Student: The target is a shikimate kinase from Microbacteriaceae, or possibly one domain of it, and the binder is an antibody Fv.

Target: MLIVLIGAPASGKSRIGKKLARILGVPFIDTDTEIVRQHGPIPEIFAAHGEPHFRSLERVAVEHALAADGVVAFGGGAVLDPRTQADLAPLTVVLLTVEASAVTARLSKGKRPLVS

Starting binder: VH: EVQLVESGGGLVKPGGSLRLSCAASGFTSVAYDDSWVRQTPEKRLEWVATIEFTYLIKYFPDSVQGRFTISRDNAKNSLYLQMNSLRAEDTAVYYCARLDEDSEVPGFDSWGQGTTVTVSS VL: DIVMTQTPLSLSVTPGQPASISCKSSQSLLHLDGDTNLNWYLQKPGQSPQLLIYLASNRFSGVPDRFSGSGSGTDFTLKISRVEAEDVGVYYCLQDEDYPYTFGGGTKVEIK

Where does the antibody sit?

Tutor: VH covers the target's stretch from D32 to I42, while VL lies near R15 and K19. Numbering is sequential along each chain, and residues without a VH or VL label are the target's. All structures and outcomes here come from prediction, not laboratory measurement.

Student: What would you anticipate for binding from VH T54V/L56I with VL Y99S?

Tutor: A large predicted decline. VH V54 keeps the backbone hydrogen bond to I42 but leaves D32, VH I56 adds contact with E44, and VL S99 trades R112 for S108. The pose shifts, and no single mutation can be blamed.

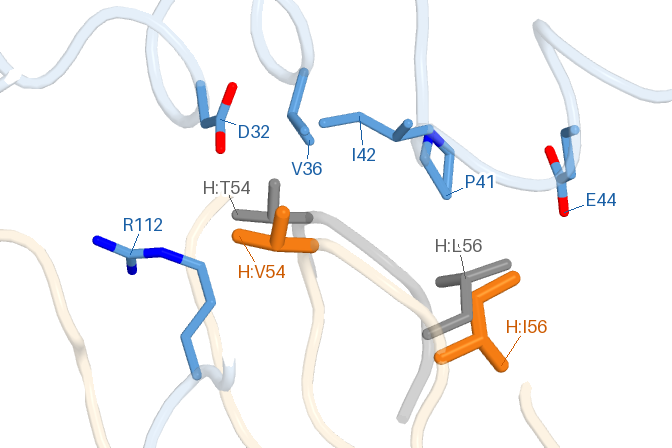
VH T54V/L56I near D32, P41 and I42, with old side chains gray, new ones orange and target residues blue. Here and below, any dashes link polar atoms that lie close in one sampled model; the text follows the consensus of the predictions, so the two can differ.

Student: Would you expect VH T54K to help engagement?

Tutor: Yes, it should help. The lysine keeps threonine's contacts with D32 and V36 and the backbone bond to I42, and adds a salt bridge to D30. Its reach and positive charge probably suit this acidic patch. The pose shifts and VL Y99 no longer packs against R112. This design becomes the parent.

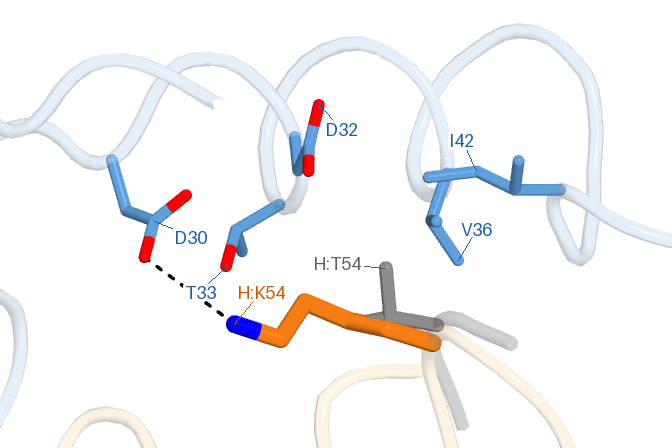
VH T54K with D30, D32, V36 and I42.

Student: Would VH L56A with VL H31Y/D35Q strengthen the grip?

Tutor: No, the predicted grip is much weaker. VH A56 gives up leucine's contacts with P41 and E44, VL Y31 loses hydrogen bonds to R15 and R106, and neutral VL Q35 loses salt bridges to R15 and K19. Any of these could contribute, as could a shift in pose.

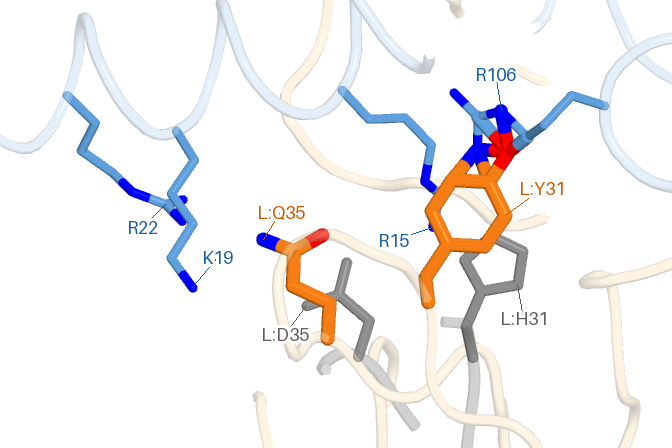
VL H31Y/D35Q with R15, K19, R22 and R106.

Student: What outcome would you anticipate for VL D98S?

Tutor: Essentially no predicted change. The aspartate rests against K109 without a salt bridge, and serine only grazes S108 and K109, so this CDR-L3 contact seems to contribute little. The parent stays.

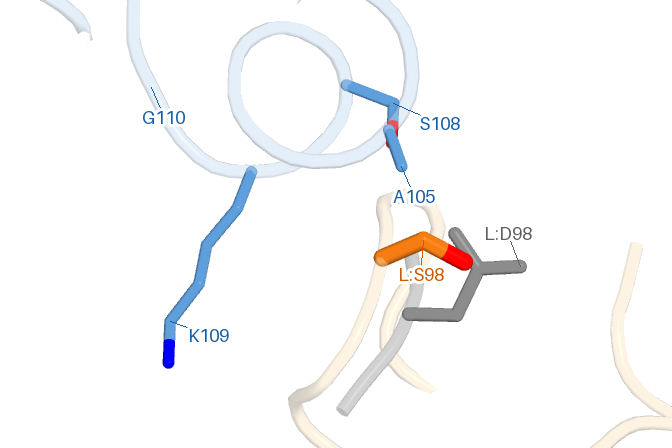
VL D98S near S108 and K109.

Student: Should VH S29L help the binder engage?

Tutor: No, it should hinder engagement. This CDR-H1 serine hydrogen-bonds to R37, whereas leucine has no hydroxyl and finds no lasting contact. The salt bridge from VH E101 to K18 also goes, so the cost may extend beyond this loop.

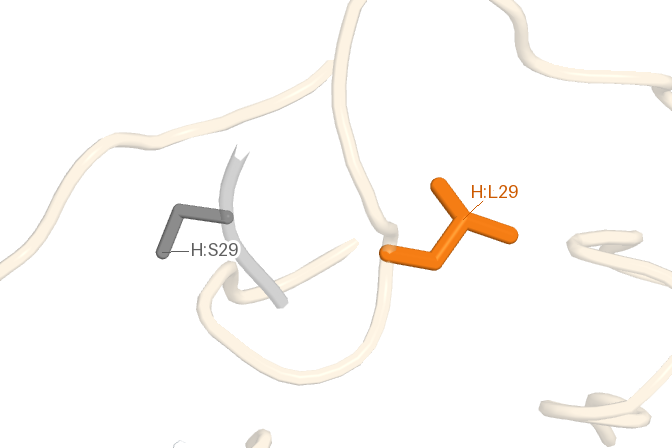
VH S29L, with the old binder laid onto the new pose and no target residue close enough to draw.

Student: Does VL D33W tighten the hold?

Tutor: No, predicted binding stays roughly level, and the parent is kept. Tryptophan just brushes I23, giving up a salt bridge to R15 and a backbone hydrogen bond to K19. VL D35 and VL N37 also lose their bonds to R15. The contacts don't explain why this costs so little.

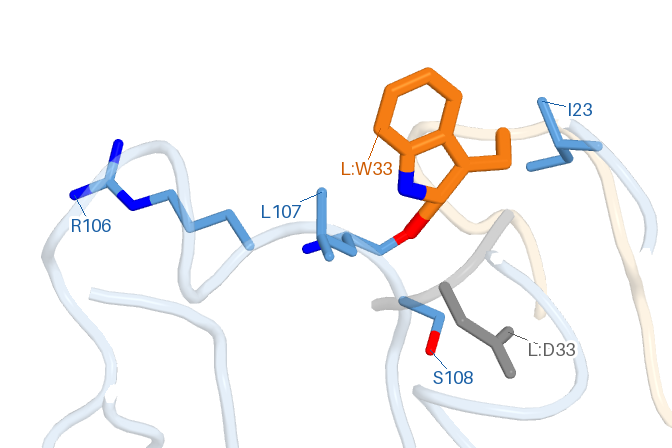
VL D33W near I23 and R106, with the old binder laid onto the new pose.

Student: What would VH F53T do to binding?

Tutor: A decline is predicted. The CDR-H2 phenylalanine lies against T33 and V36, a surface that threonine is probably too small to cover. VH K54 picks up T33, but the bonds from VH S29 to R37 and VH E101 to K18 disappear.

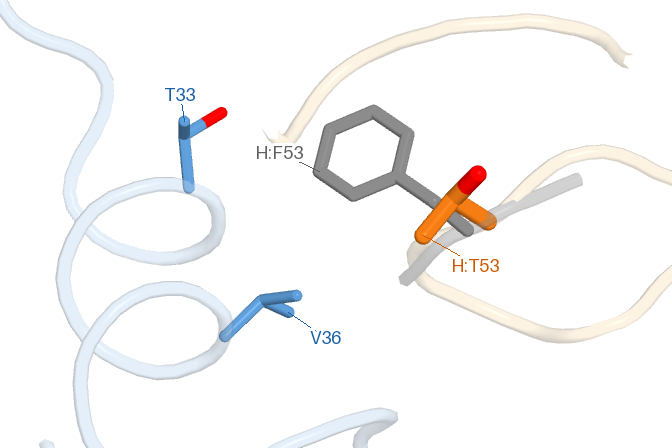
VH F53T with T33 and V36.

Student: Would you expect VH S29Q/L56R with VL Y101Q to help?

Tutor: No, they should hinder engagement. VH R56 gains a salt bridge to E44, but VH Q29 loses the hydrogen bond to R37, and VL Q101 drops a faint contact with K111. The missing bond is a plausible cause, given VH S29L, though it isn't isolated here.

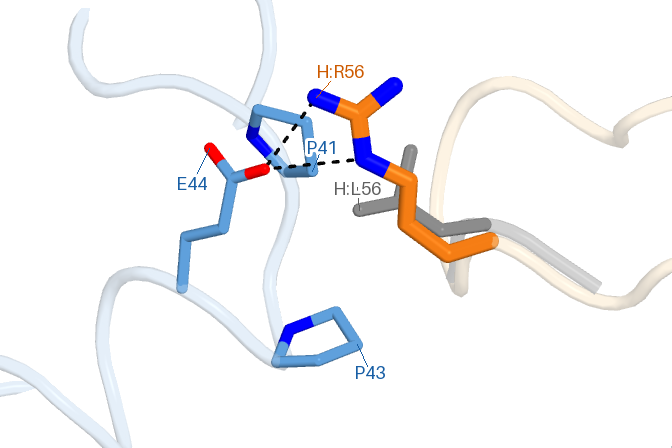
VH L56R with P41, P43 and E44.

Student: Would VH D102T strengthen the grip?

Tutor: No, modelled binding stays about where it is. Threonine loses the CDR-H3 salt bridge to R37, while the pose shifts and VH Y55 settles against D32. The bridge may be dispensable, or its loss offset. The parent is unchanged.

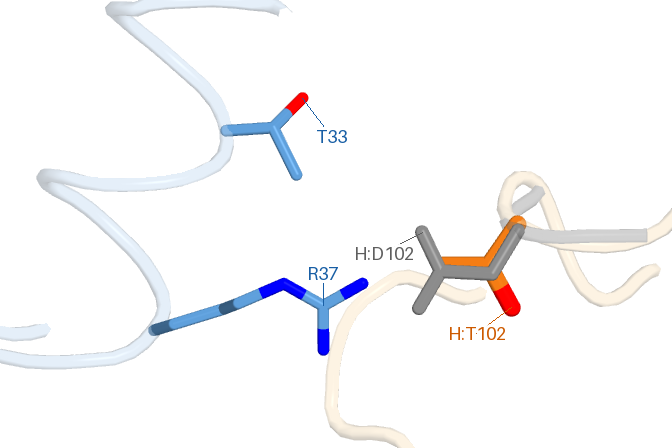
VH D102T with T33 and R37.

Student: What do you anticipate from VH F53L?

Tutor: A predicted decline. Leucine keeps V36 but loses T33, and the bonds from VH S29 and VH E101 vanish, as with threonine. Hydrophobicity alone seems insufficient; the broad ring may also position neighbouring loops.

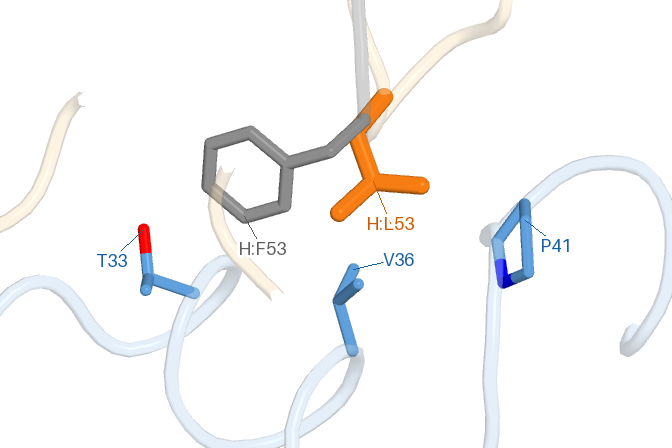
VH F53L with T33, V36 and P41.

Student: Should VH Y55H/L56Y/Y59R aid engagement?

Tutor: No, they should hinder it greatly. VH H55 keeps the contacts with D32 and I42, VH Y56 hydrogen-bonds to E44, and VH R59 remains peripheral. The pose shifts and VL H31 loses its hydrogen bond to R15, but the contacts hardly explain so large a drop.

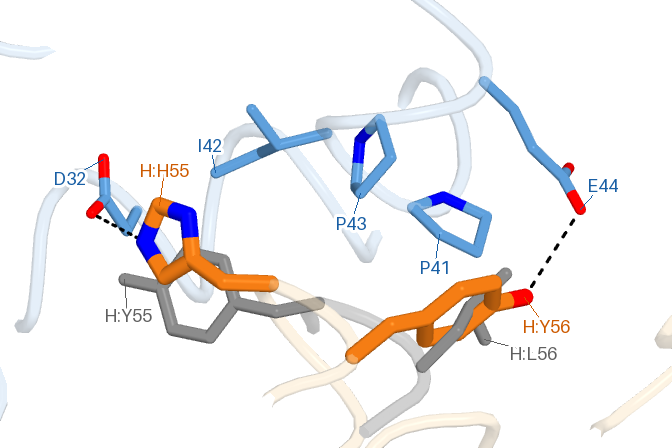
VH Y55H/L56Y with D32, P41, I42 and E44.

Student: Would VL L32F/N37D/E97R give a firmer hold?

Tutor: Yes, predicted binding strengthens. In CDR-L1, VL L32 only skims A102, whereas VL F32 nestles against R15, I16 and S101. VL D37 turns a hydrogen bond with R15 into a salt bridge, although VL D35 loses its own bridge there. VL position 97 has no stable contact either way. The ring and the acid plausibly suit the arginine, but neither is tested alone. All three mutations enter the new parent.

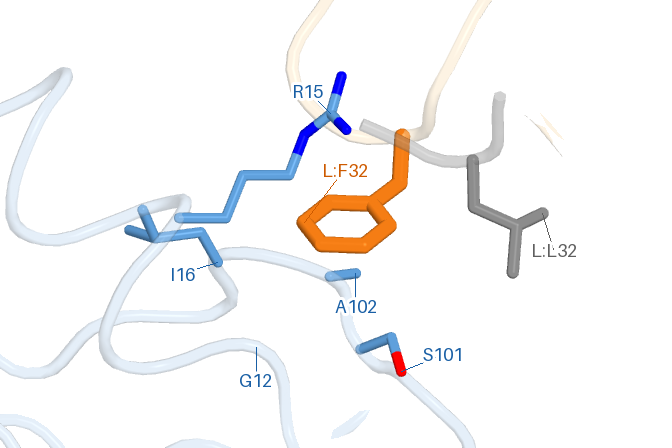
VL L32F with R15, I16, S101 and A102.

Student: What outcome would you expect from VH Y55V/E104L with VL D37K?

Tutor: A steep predicted decline. VH V55 loses the hydrogen bond to D32, VH L104 loses the salt bridge to R22, and VL K37 puts a positive charge beside R15 as the pose shifts. Lost polar pairings and repulsion probably combine, in unknown shares.

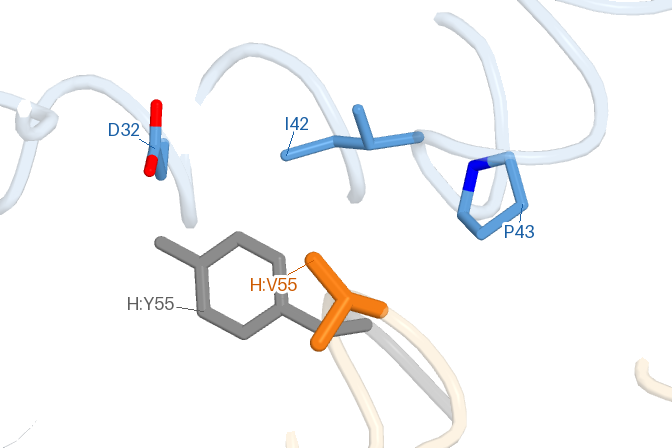
VH Y55V with D32, I42 and P43.

Student: Would VH V30D/A31L/Y55R help engagement?

Tutor: No, they should hinder it. VH L31 gains packing against T33 and R37, and VH R55 replaces the hydrogen bond to D32 with a salt bridge, but VH D30 loses valine's contact with V36. Losing that nonpolar contact or the tyrosine ring may outweigh the gains.

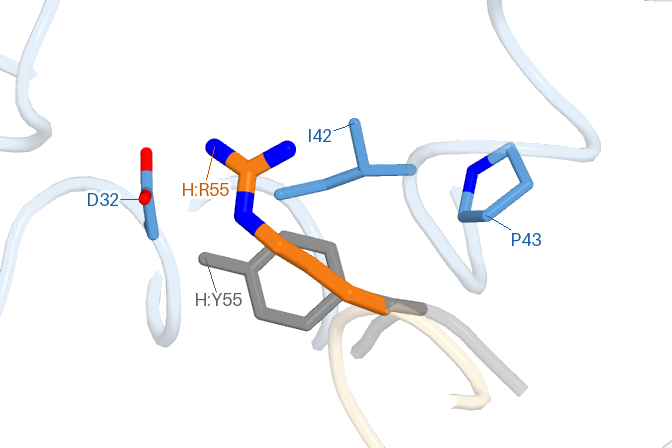
VH Y55R with D32, I42 and P43.

Student: Does VH F53Y with VL D96N/Y101W strengthen the grip?

Tutor: No, predicted binding is about the same, so the parent stays. VH Y53 still covers T33 and V36 and adds a hydrogen bond to T33, consistent with a preference for an aromatic ring. Neither VL position holds a contact before or after.

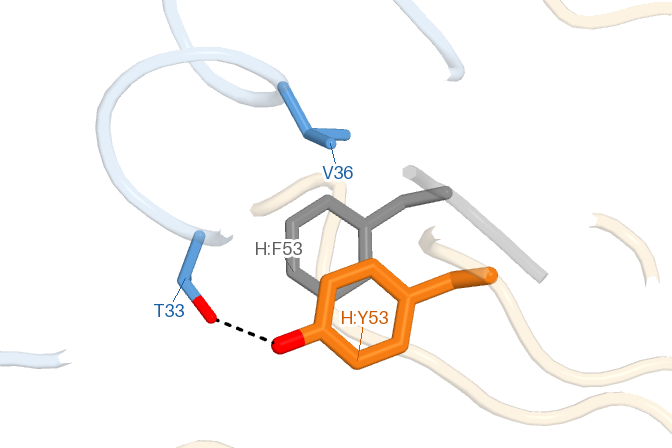
VH F53Y with T33 and V36.

Student: What would you anticipate from VL H31F?

Tutor: Essentially no predicted change, and the parent is kept. Phenylalanine lies against R15 as histidine does, though the pose shifts and VL D33 no longer packs there. Either ring seems adequate.

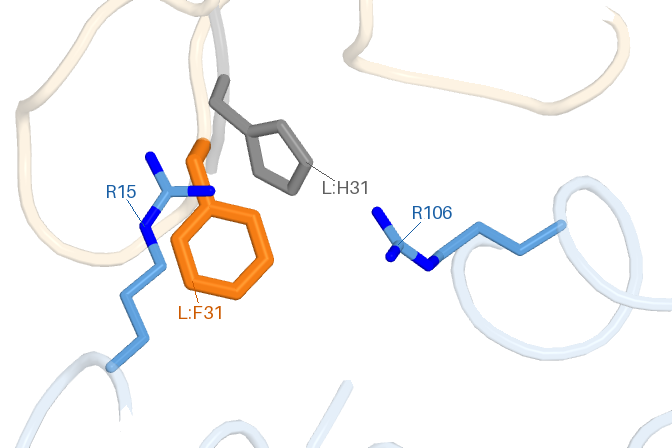
VL H31F with R15 and R106.

Student: Which design comes out best overall?

Tutor: The one carrying VH T54K and VL L32F/N37D/E97R. It is predicted to bind far better than the start, with a confidently modelled interface.

Final binder: VH: EVQLVESGGGLVKPGGSLRLSCAASGFTSVAYDDSWVRQTPEKRLEWVATIEFKYLIKYFPDSVQGRFTISRDNAKNSLYLQMNSLRAEDTAVYYCARLDEDSEVPGFDSWGQGTTVTVSS VL: DIVMTQTPLSLSVTPGQPASISCKSSQSLLHFDGDTDLNWYLQKPGQSPQLLIYLASNRFSGVPDRFSGSGSGTDFTLKISRVEAEDVGVYYCLQDRDYPYTFGGGTKVEIK

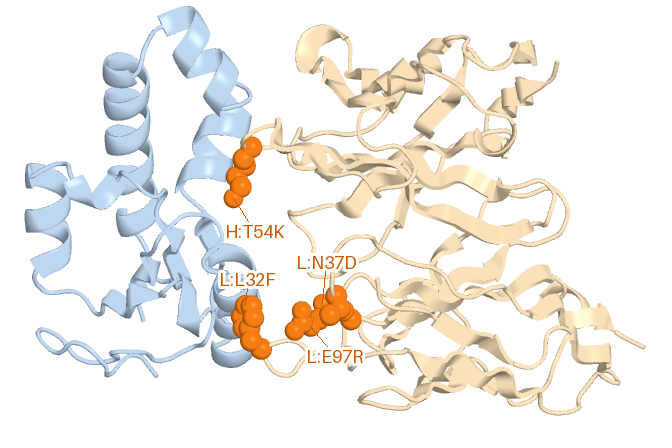
The final complex, with the target pale blue, the binder pale orange and side chains that differ from the start as orange spheres.

Student: So what does this target want from a binder?

Tutor: The predictions favor two anchoring regions. In VH, they favor lysine at 54 reaching D30, an aromatic ring at 53 over T33 and V36, and serine at 29 bonding to R37. VH Y55 against D32 and I42 and VH L56 against P41 and P43 look worth keeping, though they only change within groups.

On the basic face, they favor VL F32 and VL D37 around R15, supported only as a set with VL R97, and a ring at VL 31. Acids at VL 35, VH 101 and VH 104 meet K19, K18 and R22.

They argue against small or aliphatic residues at VH 53, losing the serine's bond to R37, and probably positive charge beside R15. Salt bridges need judging individually: those from VL D33 and VH D102 can each go with little predicted cost.